# Reading a nanobody interface, one mutation at a time

The target is a bacterial large polyvalent protein-associated domain-containing protein, or possibly one domain of it: MGIEEILQRDSKYKYMLLGRMQSDCEYYLGFGNRNQSRLWAGNEEKQIEYMKQLYNSFDEDEKPQWLSMSQILDYARQMIPSAE

The binder starts as this nanobody: EVQLLESGGGLVQPGGSLRLSCAASGFTSSDPRSSWVRQAPGKGPEWVSGINDYFGFTYYARSVEGRFTISRDNSKNTLYLQMNSLRAEDTAVYYCAKGPSFISILRQSPGAHRGQGTLVTVSS

A model of the two together, with the target as the first chain:
Amino acid sequence: MGIEEILQRDSKYKYMLLGRMQSDCEYYLGFGNRNQSRLWAGNEEKQIEYMKQLYNSFDEDEKPQWLSMSQILDYARQMIPSAE
Amino acid sequence: EVQLLESGGGLVQPGGSLRLSCAASGFTSSDPRSSWVRQAPGKGPEWVSGINDYFGFTYYARSVEGRFTISRDNSKNTLYLQMNSLRAEDTAVYYCAKGPSFISILRQSPGAHRGQGTLVTVSS
Repeated sequence: MGIEEILQRDSKYKYMLLGRMQSDCEYYLGFGNRNQSRLWAGNEEKQIEYMKQLYNSFDEDEKPQWLSMSQILDYARQMIPSAE
Repeated sequence: EVQLLESGGGLVQPGGSLRLSCAASGFTSSDPRSSWVRQAPGKGPEWVSGINDYFGFTYYARSVEGRFTISRDNSKNTLYLQMNSLRAEDTAVYYCAKGPSFISILRQSPGAHRGQGTLVTVSS
């Protein structure tokens, strides 16, 4: 399922998927030993891009209280390291 | 005050099963991650399994995948680990842990909590 189709789903589905993708990042960075295959989107860049789009698809009063854009950007920094 | 109390450990033969329990109290919605961590004699801690308390997504170390099942009973605020097909290498003290993220649990950061542990011995 592509991001365009995901963004058209109901809010309950979108909250659930965003929660799954956050948990996958936590696993990847912690106990998952950076295992790319456990990321819902299949790779680090797509994972972060989809999380950003999902998060931004909610109006401000509907954004999840358990995740912030700052946290998504922190995941990105840790998962997609820049050159030294 | 946050408290975690593990139970259910014991002596079991290879191929056997055990179910561990962890009674939790004092946690808030800011602690949505639960895990089982184990430490074998003379070795460092090893993460075993984790669950997202809110959505129920589960994660396992490859060494236990297919044999162990993490679950949670929201009505009792209790975390479980069903351990099947036990092997000698599963012998360890098993700890339940909770915190705001799996990373905070791994690093034992402020806000992450761990119980006193329950011993599982798998031996003939």

Residues are numbered sequentially along each chain, not by an antibody scheme. Every structure and outcome here is a computed prediction, untested by experiment.

The site is mostly helical. The nanobody's second binding loop, CDR2, lays Phe55, Phe57 and Tyr59 along the target from Tyr15 to Tyr27. CDR3 covers the target's Glu26, Leu29, Gly30 and Phe31, while framework Trp47 rests against target Tyr27 and Phe31.

Each variant carries one mutation and is ranked against the parent sequence, meaning the best design so far.

## CDR2 and CDR3 along the helical face

Does changing Ser101 to His in CDR3 leave the nanobody binding better or worse?

Prediction: Worse. Ser101 only grazes the target's Glu26, and with histidine there the binder cannot be placed reliably. The ring may need more room than this spot offers, so serine stays.

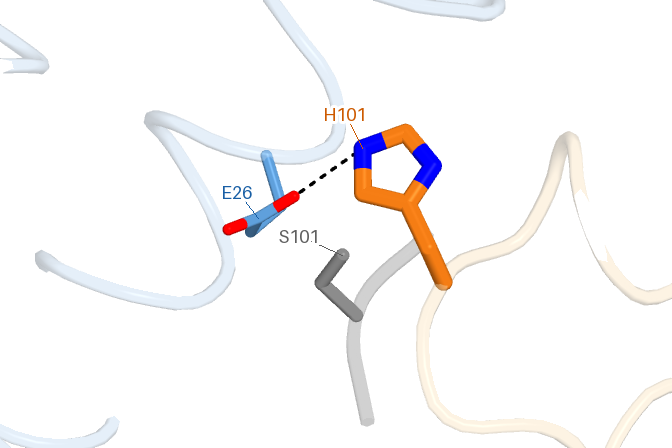
Ser101 to His beside target Glu26, with the old side chain gray, the new one orange and the target blue. Dashes in these pictures mark polar contacts in a single prediction; the text counts only contacts that most of the models share.

Does Phe57 to Tyr in CDR2 help or hurt?

Prediction: Neither. Phe57 lies against the target's Gly19 and Arg20, whereas tyrosine keeps only Arg20 and the binder shifts. Hydrogen bonds form from Asn52 to the target's Gly19 backbone and from Ser101 to its Glu26, but Phe55 and Phe102 lose some packing. The gains and losses plausibly cancel, and the parent sequence stands.

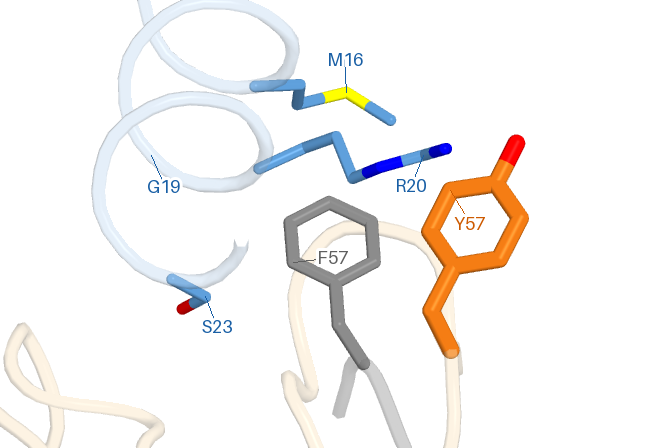
Phe57 to Tyr, with target Met16, Gly19, Arg20 and Ser23.

What does Tyr59 to Ala, also in CDR2, do to the strength of the complex?

Prediction: Weakens it. Tyr59 nestles among the target's Ser23, Asp24, Tyr27 and Arg38, hydrogen bonding to both the side chain and backbone of Asp24. Alanine has neither ring nor hydroxyl, which probably explains why no convincing binding arrangement emerges.

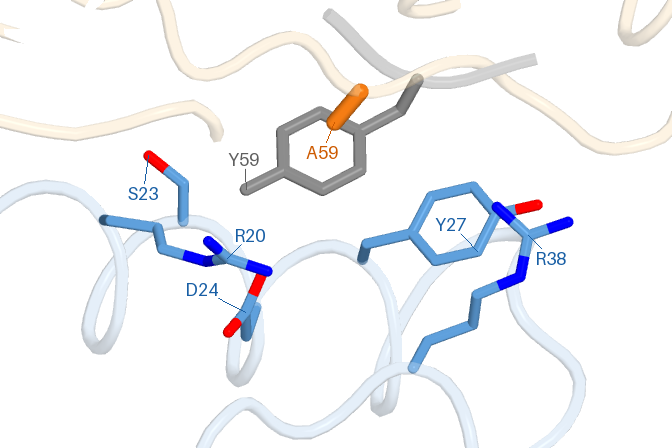
Tyr59 to Ala, with target Ser23, Asp24, Tyr27 and Arg38.

## Around the target's Phe31

Is binding better or worse with Ser35 to Arg in CDR1?

Prediction: Worse. Serine just brushes the target's Phe31, and the arginine variant has no dependable placement. A long, charged side chain is likely hard to accommodate beside that nonpolar ring.

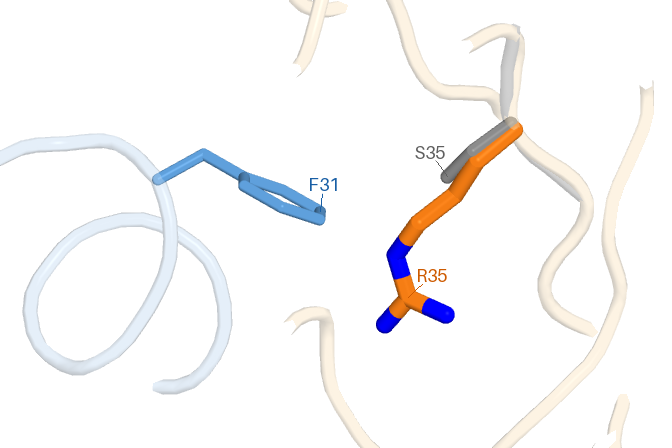
Ser35 to Arg near target Phe31, overlaid on the parent's pose.

Does Leu106 to Phe in CDR3 help or hurt?

Prediction: Neither. Leucine touches the target's Gly30 and Phe31. Phenylalanine keeps only Phe31, but the binder's Ile103 picks up Gly30, perhaps making up the difference. The mutation is not carried forward.

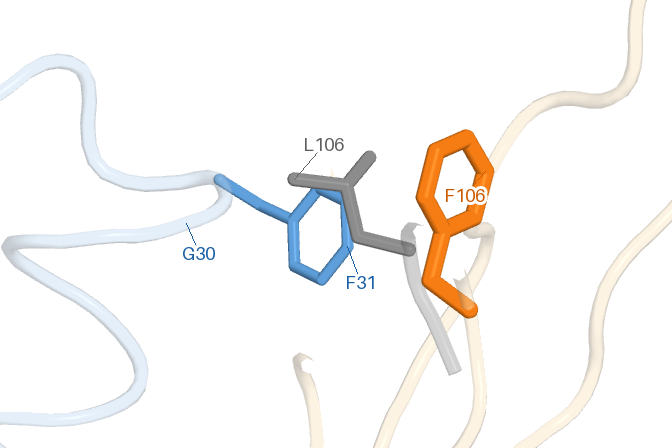
Leu106 to Phe, with target Gly30 and Phe31.

## CDR1 and the interface aromatics

What does Pro32 to Tyr in CDR1 do to the complex?

Prediction: Strengthens it greatly. Neither residue holds a steady contact with the target, so the effect looks indirect. Next door, Arg33 gains a salt bridge to target Glu26, while the backbone of binder Tyr60 loses its hydrogen bond to target Tyr27. Proline restricts the backbone, and replacing it may let the loop settle differently. This variant becomes the parent sequence.

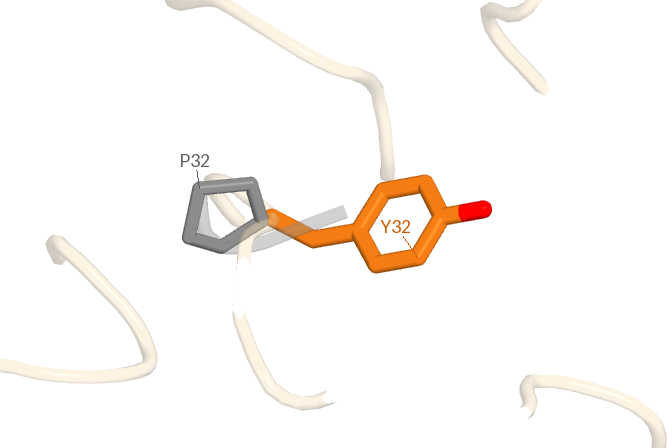
Pro32 to Tyr, with no target residue close enough to draw.

Does Tyr59 to Arg leave the nanobody binding better or worse than its new parent?

Prediction: Far worse. Arginine might seem a natural partner for the target's Asp24, but tyrosine's packing and hydrogen bonds give way to an uncertain pose. The target's Arg38 could repel the new charge, and a flexible chain is probably a poor substitute for the ring.

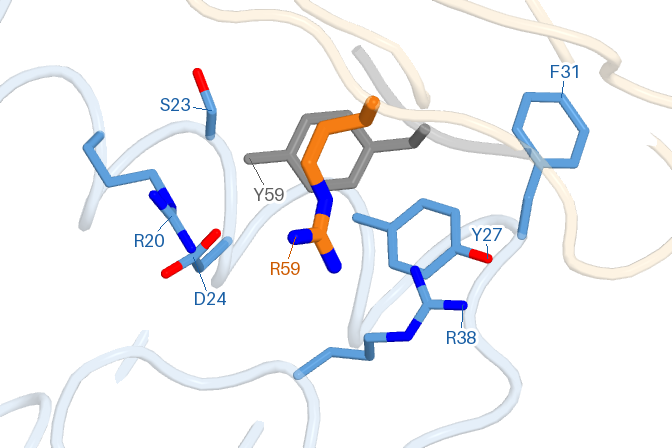
Tyr59 to Arg, with target Arg20, Asp24, Tyr27 and Arg38.

Does Phe102 to Asn in CDR3 help or hurt?

Prediction: Hurts. Like phenylalanine, asparagine touches target Glu26 and bonds to it through the binder's backbone. It even adds a hydrogen bond to the Glu26 backbone and contact with target Phe31. Elsewhere, some packing is gained, though Tyr59 loses its packing against target Asp24. The contacts give no clear explanation, but partly burying a polar amide may be costly.

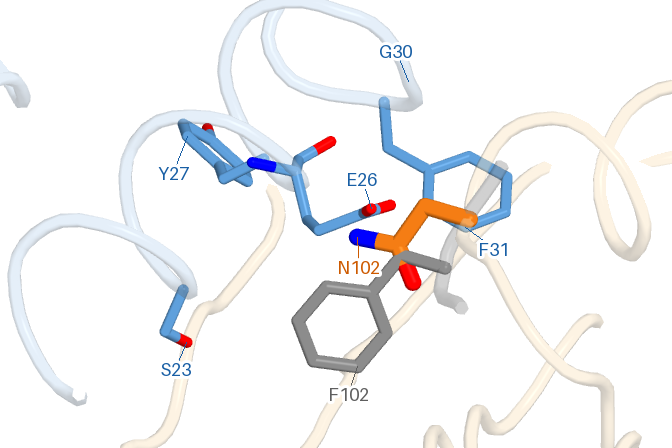
Phe102 to Asn, with target Glu26, Tyr27 and Phe31.

How does the binder's Tyr59 to Ile affect the strength of the complex?

Prediction: Weakens it severely. Isoleucine is hydrophobic, but its side chain cannot hydrogen bond to the target's Asp24 as tyrosine does, and the binder finds no reliable seat. A greasy side chain alone appears insufficient here.

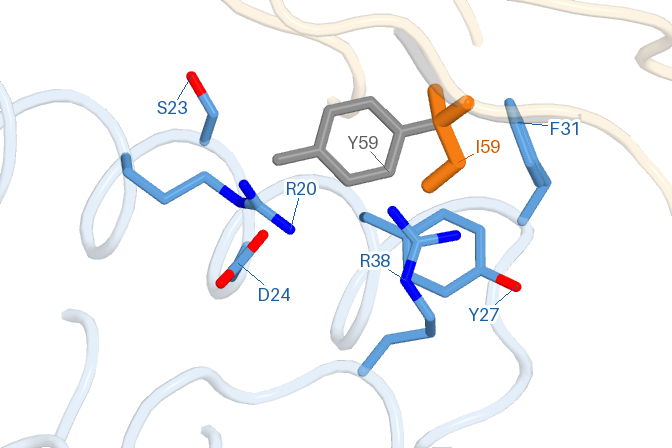
Tyr59 to Ile, overlaid on the parent's pose, with target Asp24, Tyr27 and Arg38.

Is binding better or worse after Phe57 to Asp in CDR2?

Prediction: Far worse. In this parent, Phe57 covers the target's Met16, Gly19 and Arg20. With aspartate, the binder's position becomes uncertain. Any attraction to Arg20 apparently fails to repay the loss of a broad, nonpolar surface.

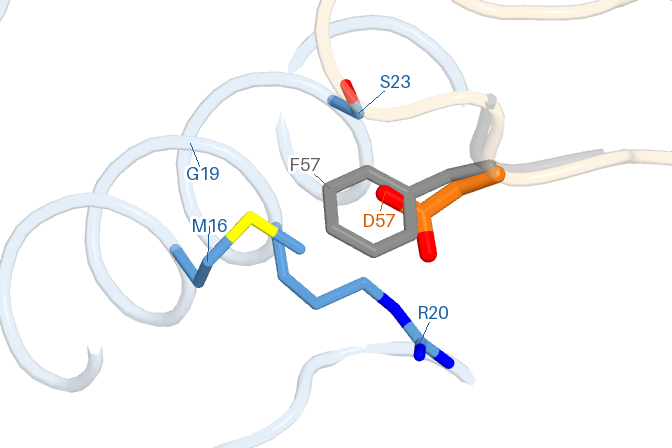
Phe57 to Asp, overlaid on the parent's pose, with target Met16, Gly19 and Arg20.

## Facing the target's Glu26 and Phe31

Does Arg33 to Phe in CDR1 help or hurt?

Prediction: Helps. The salt bridge to target Glu26 disappears, and the ring instead lies across Gln22, Ser23 and Glu26. The binder's Tyr32 now hydrogen bonds to target Gln22 and leans on Trp66, while the backbone of binder Ile103 bonds to Glu26. An exposed salt bridge competes with water, so this closer fit may well be worth more. Phe33 joins Tyr32 in the parent sequence.

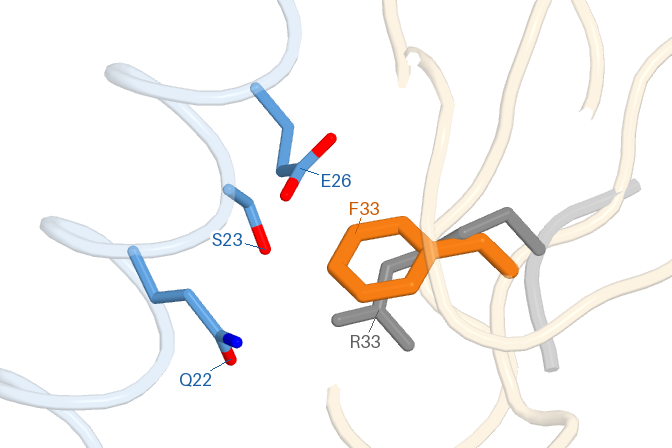
Arg33 to Phe, with target Gln22, Ser23 and Glu26.

What does Ser35 to Asp in CDR1 do to the complex?

Prediction: Weakens it sharply. Serine's glancing contact with target Phe31 looks expendable, yet the variant yields no trustworthy pose. Since arginine also fares poorly, this position seems to dislike charge of either sign, or perhaps anything larger than serine.

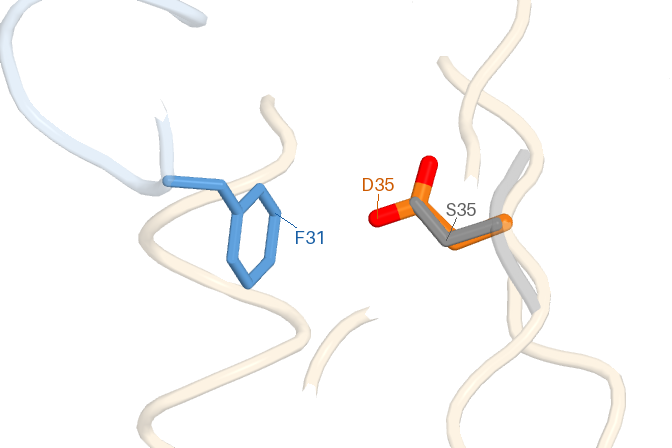
Ser35 to Asp near target Phe31, overlaid on the parent's pose.

Does Phe102 to Tyr leave the nanobody binding better or worse?

Prediction: Worse. Both residues pack against the target's Glu26 and Phe31 and make a backbone hydrogen bond to Glu26. The visible loss is elsewhere, between binder Phe33 and target Ser23. Tyrosine and asparagine both add polarity, so a preference for a nonpolar side chain is a reasonable guess.

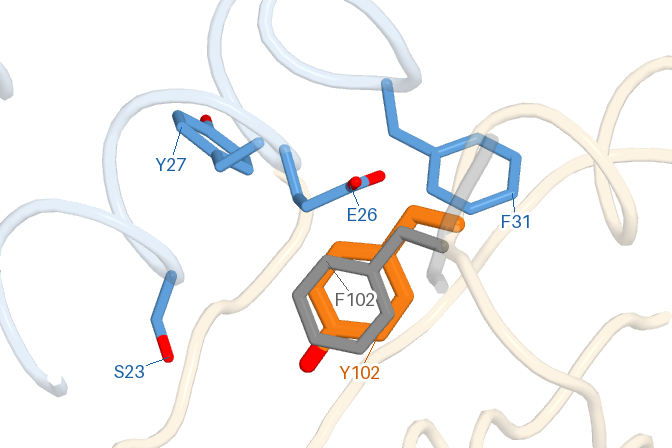
Phe102 to Tyr, with target Ser23, Glu26, Tyr27 and Phe31.

## From the target's Asp24 to the edges of the site

Does Tyr59 to Asn in CDR2 help or hurt?

Prediction: Hurts badly. Of tyrosine's partners, asparagine retains only target Tyr27, giving up the hydrogen bonds to Asp24. Binder Phe57 also loses target Met16. The target's Arg38 gains a salt bridge with binder Glu65, but sits near the like charge of binder Arg62. Asparagine is probably too short to do tyrosine's job.

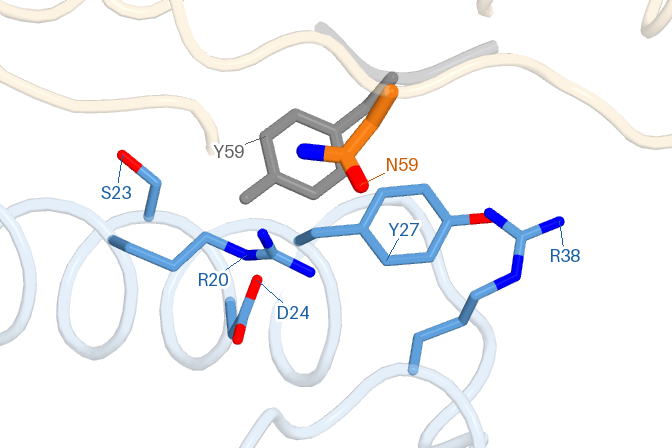
Tyr59 to Asn, with target Ser23, Asp24, Tyr27 and Arg38.

What does Leu106 to Ala in CDR3 do to the strength of the complex?

Prediction: Strengthens it. Alanine touches the target's Gly30 and Phe31 just as leucine does, so the contacts do not explain the gain. A methyl group seems sufficient, although the neutral result for phenylalanine argues against a simple rule that smaller is better. Ala106 enters the parent sequence.

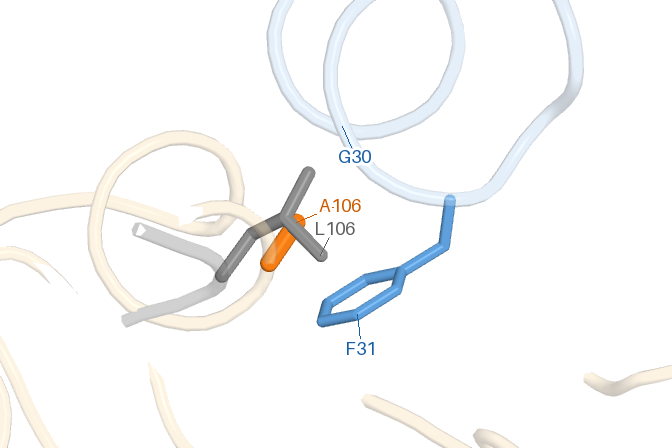
Leu106 to Ala, with target Gly30 and Phe31.

Is binding better or worse with Ile103 to Asn in CDR3?

Prediction: Worse. The backbone hydrogen bond to target Glu26 survives, but isoleucine's packing against Glu26 and Leu29 is gone. Along the loop, Phe102, Ile105 and Ala106 lose touch with the target's Tyr27, Phe31 and Gly30, respectively. This suggests that the hydrophobic side chain helps seat its neighbors too.

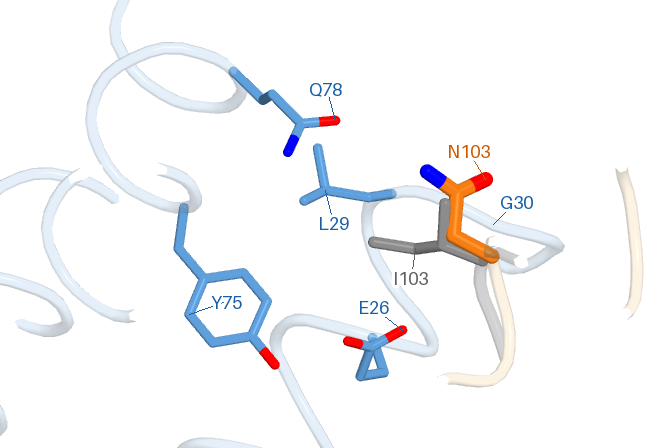
Ile103 to Asn, with target Glu26, Leu29 and Gly30.

In the current parent sequence, does Phe57 to Tyr help or hurt?

Prediction: Neither. Both rings rest on the target's Gly19, Arg20 and Ser23, and tyrosine trades packing against Met16 for a hydrogen bond to its backbone. As before, either aromatic seems to serve, and Phe57 stays.

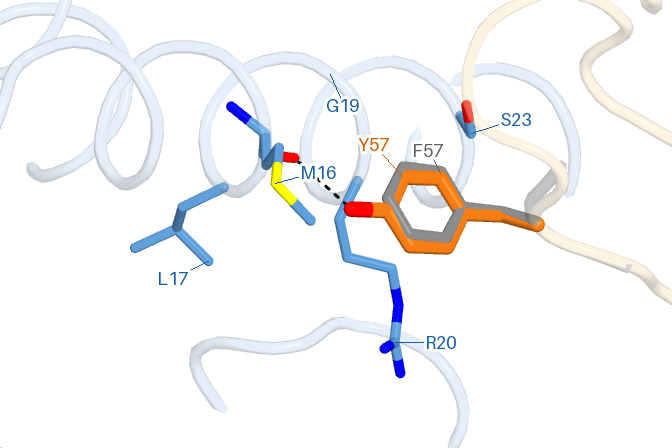
Phe57 to Tyr, with target Met16, Gly19, Arg20 and Ser23.

What does Tyr32 to Leu in CDR1 do to the complex?

Prediction: Nothing notable. Leucine still packs against the target's Trp66 but lacks tyrosine's hydrogen bonds to Gln22 and the Trp66 backbone. Those bonds therefore look dispensable, which fits the idea that the earlier gain comes from removing proline. Tyr32 is retained.

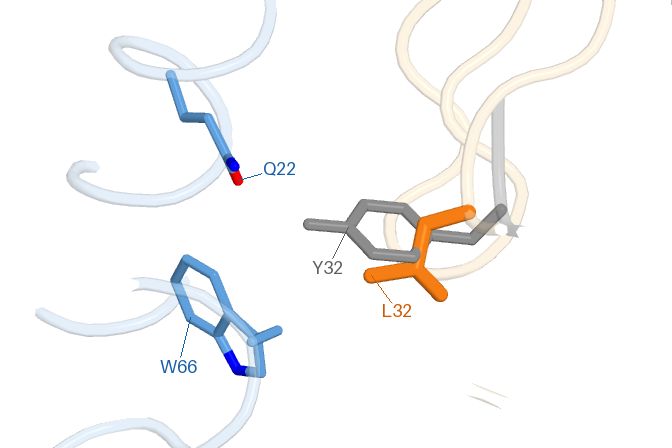
Tyr32 to Leu, with target Gln22 and Trp66.

## The whole interface

The best design combines Pro32 to Tyr, Arg33 to Phe and Leu106 to Ala. It ranks far above the start, with a confidently predicted interface.

Its sequence is: EVQLLESGGGLVQPGGSLRLSCAASGFTSSDYFSSWVRQAPGKGPEWVSGINDYFGFTYYARSVEGRFTISRDNSKNTLYLQMNSLRAEDTAVYYCAKGPSFISIARQSPGAHRGQGTLVTVSS

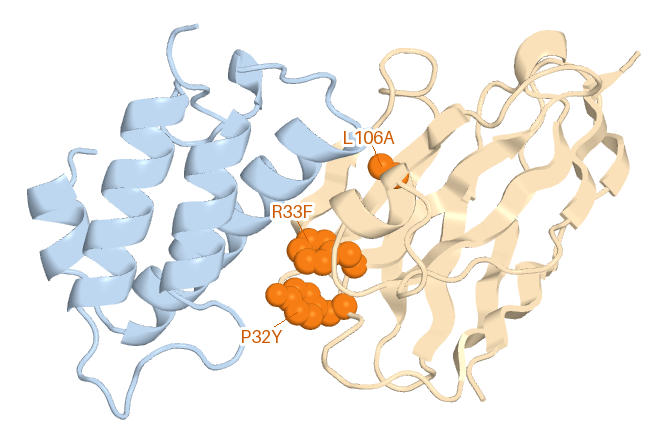
The final complex, with the target pale blue, the binder pale orange and side chains that differ from the start as orange spheres.

The predictions favor a binder that covers this helical face with aromatic and hydrophobic side chains. Tyr59 looks the most demanding, pairing a ring with hydrogen bonds to target Asp24, and small, charged, aliphatic and amide replacements all rank lower. Binder position 57 takes either Phe or Tyr over target Arg20, but not Asp. Trp47, Asn52 and Phe55 also contact the target, though no variant tests them.

In CDR1, the predictions favor Tyr or Leu at 32 beside target Trp66, and Phe over a salt-bridging Arg at 33. In CDR3, they favor Phe102 and Ile103, whose backbones bond to target Glu26 while their nonpolar side chains pack nearby, with alanine at 106.

The changes to avoid, by these predictions, are proline at 32, charge at 35, histidine in place of the small Ser101, added polarity at 102 or 103, and the loss of tyrosine at 59.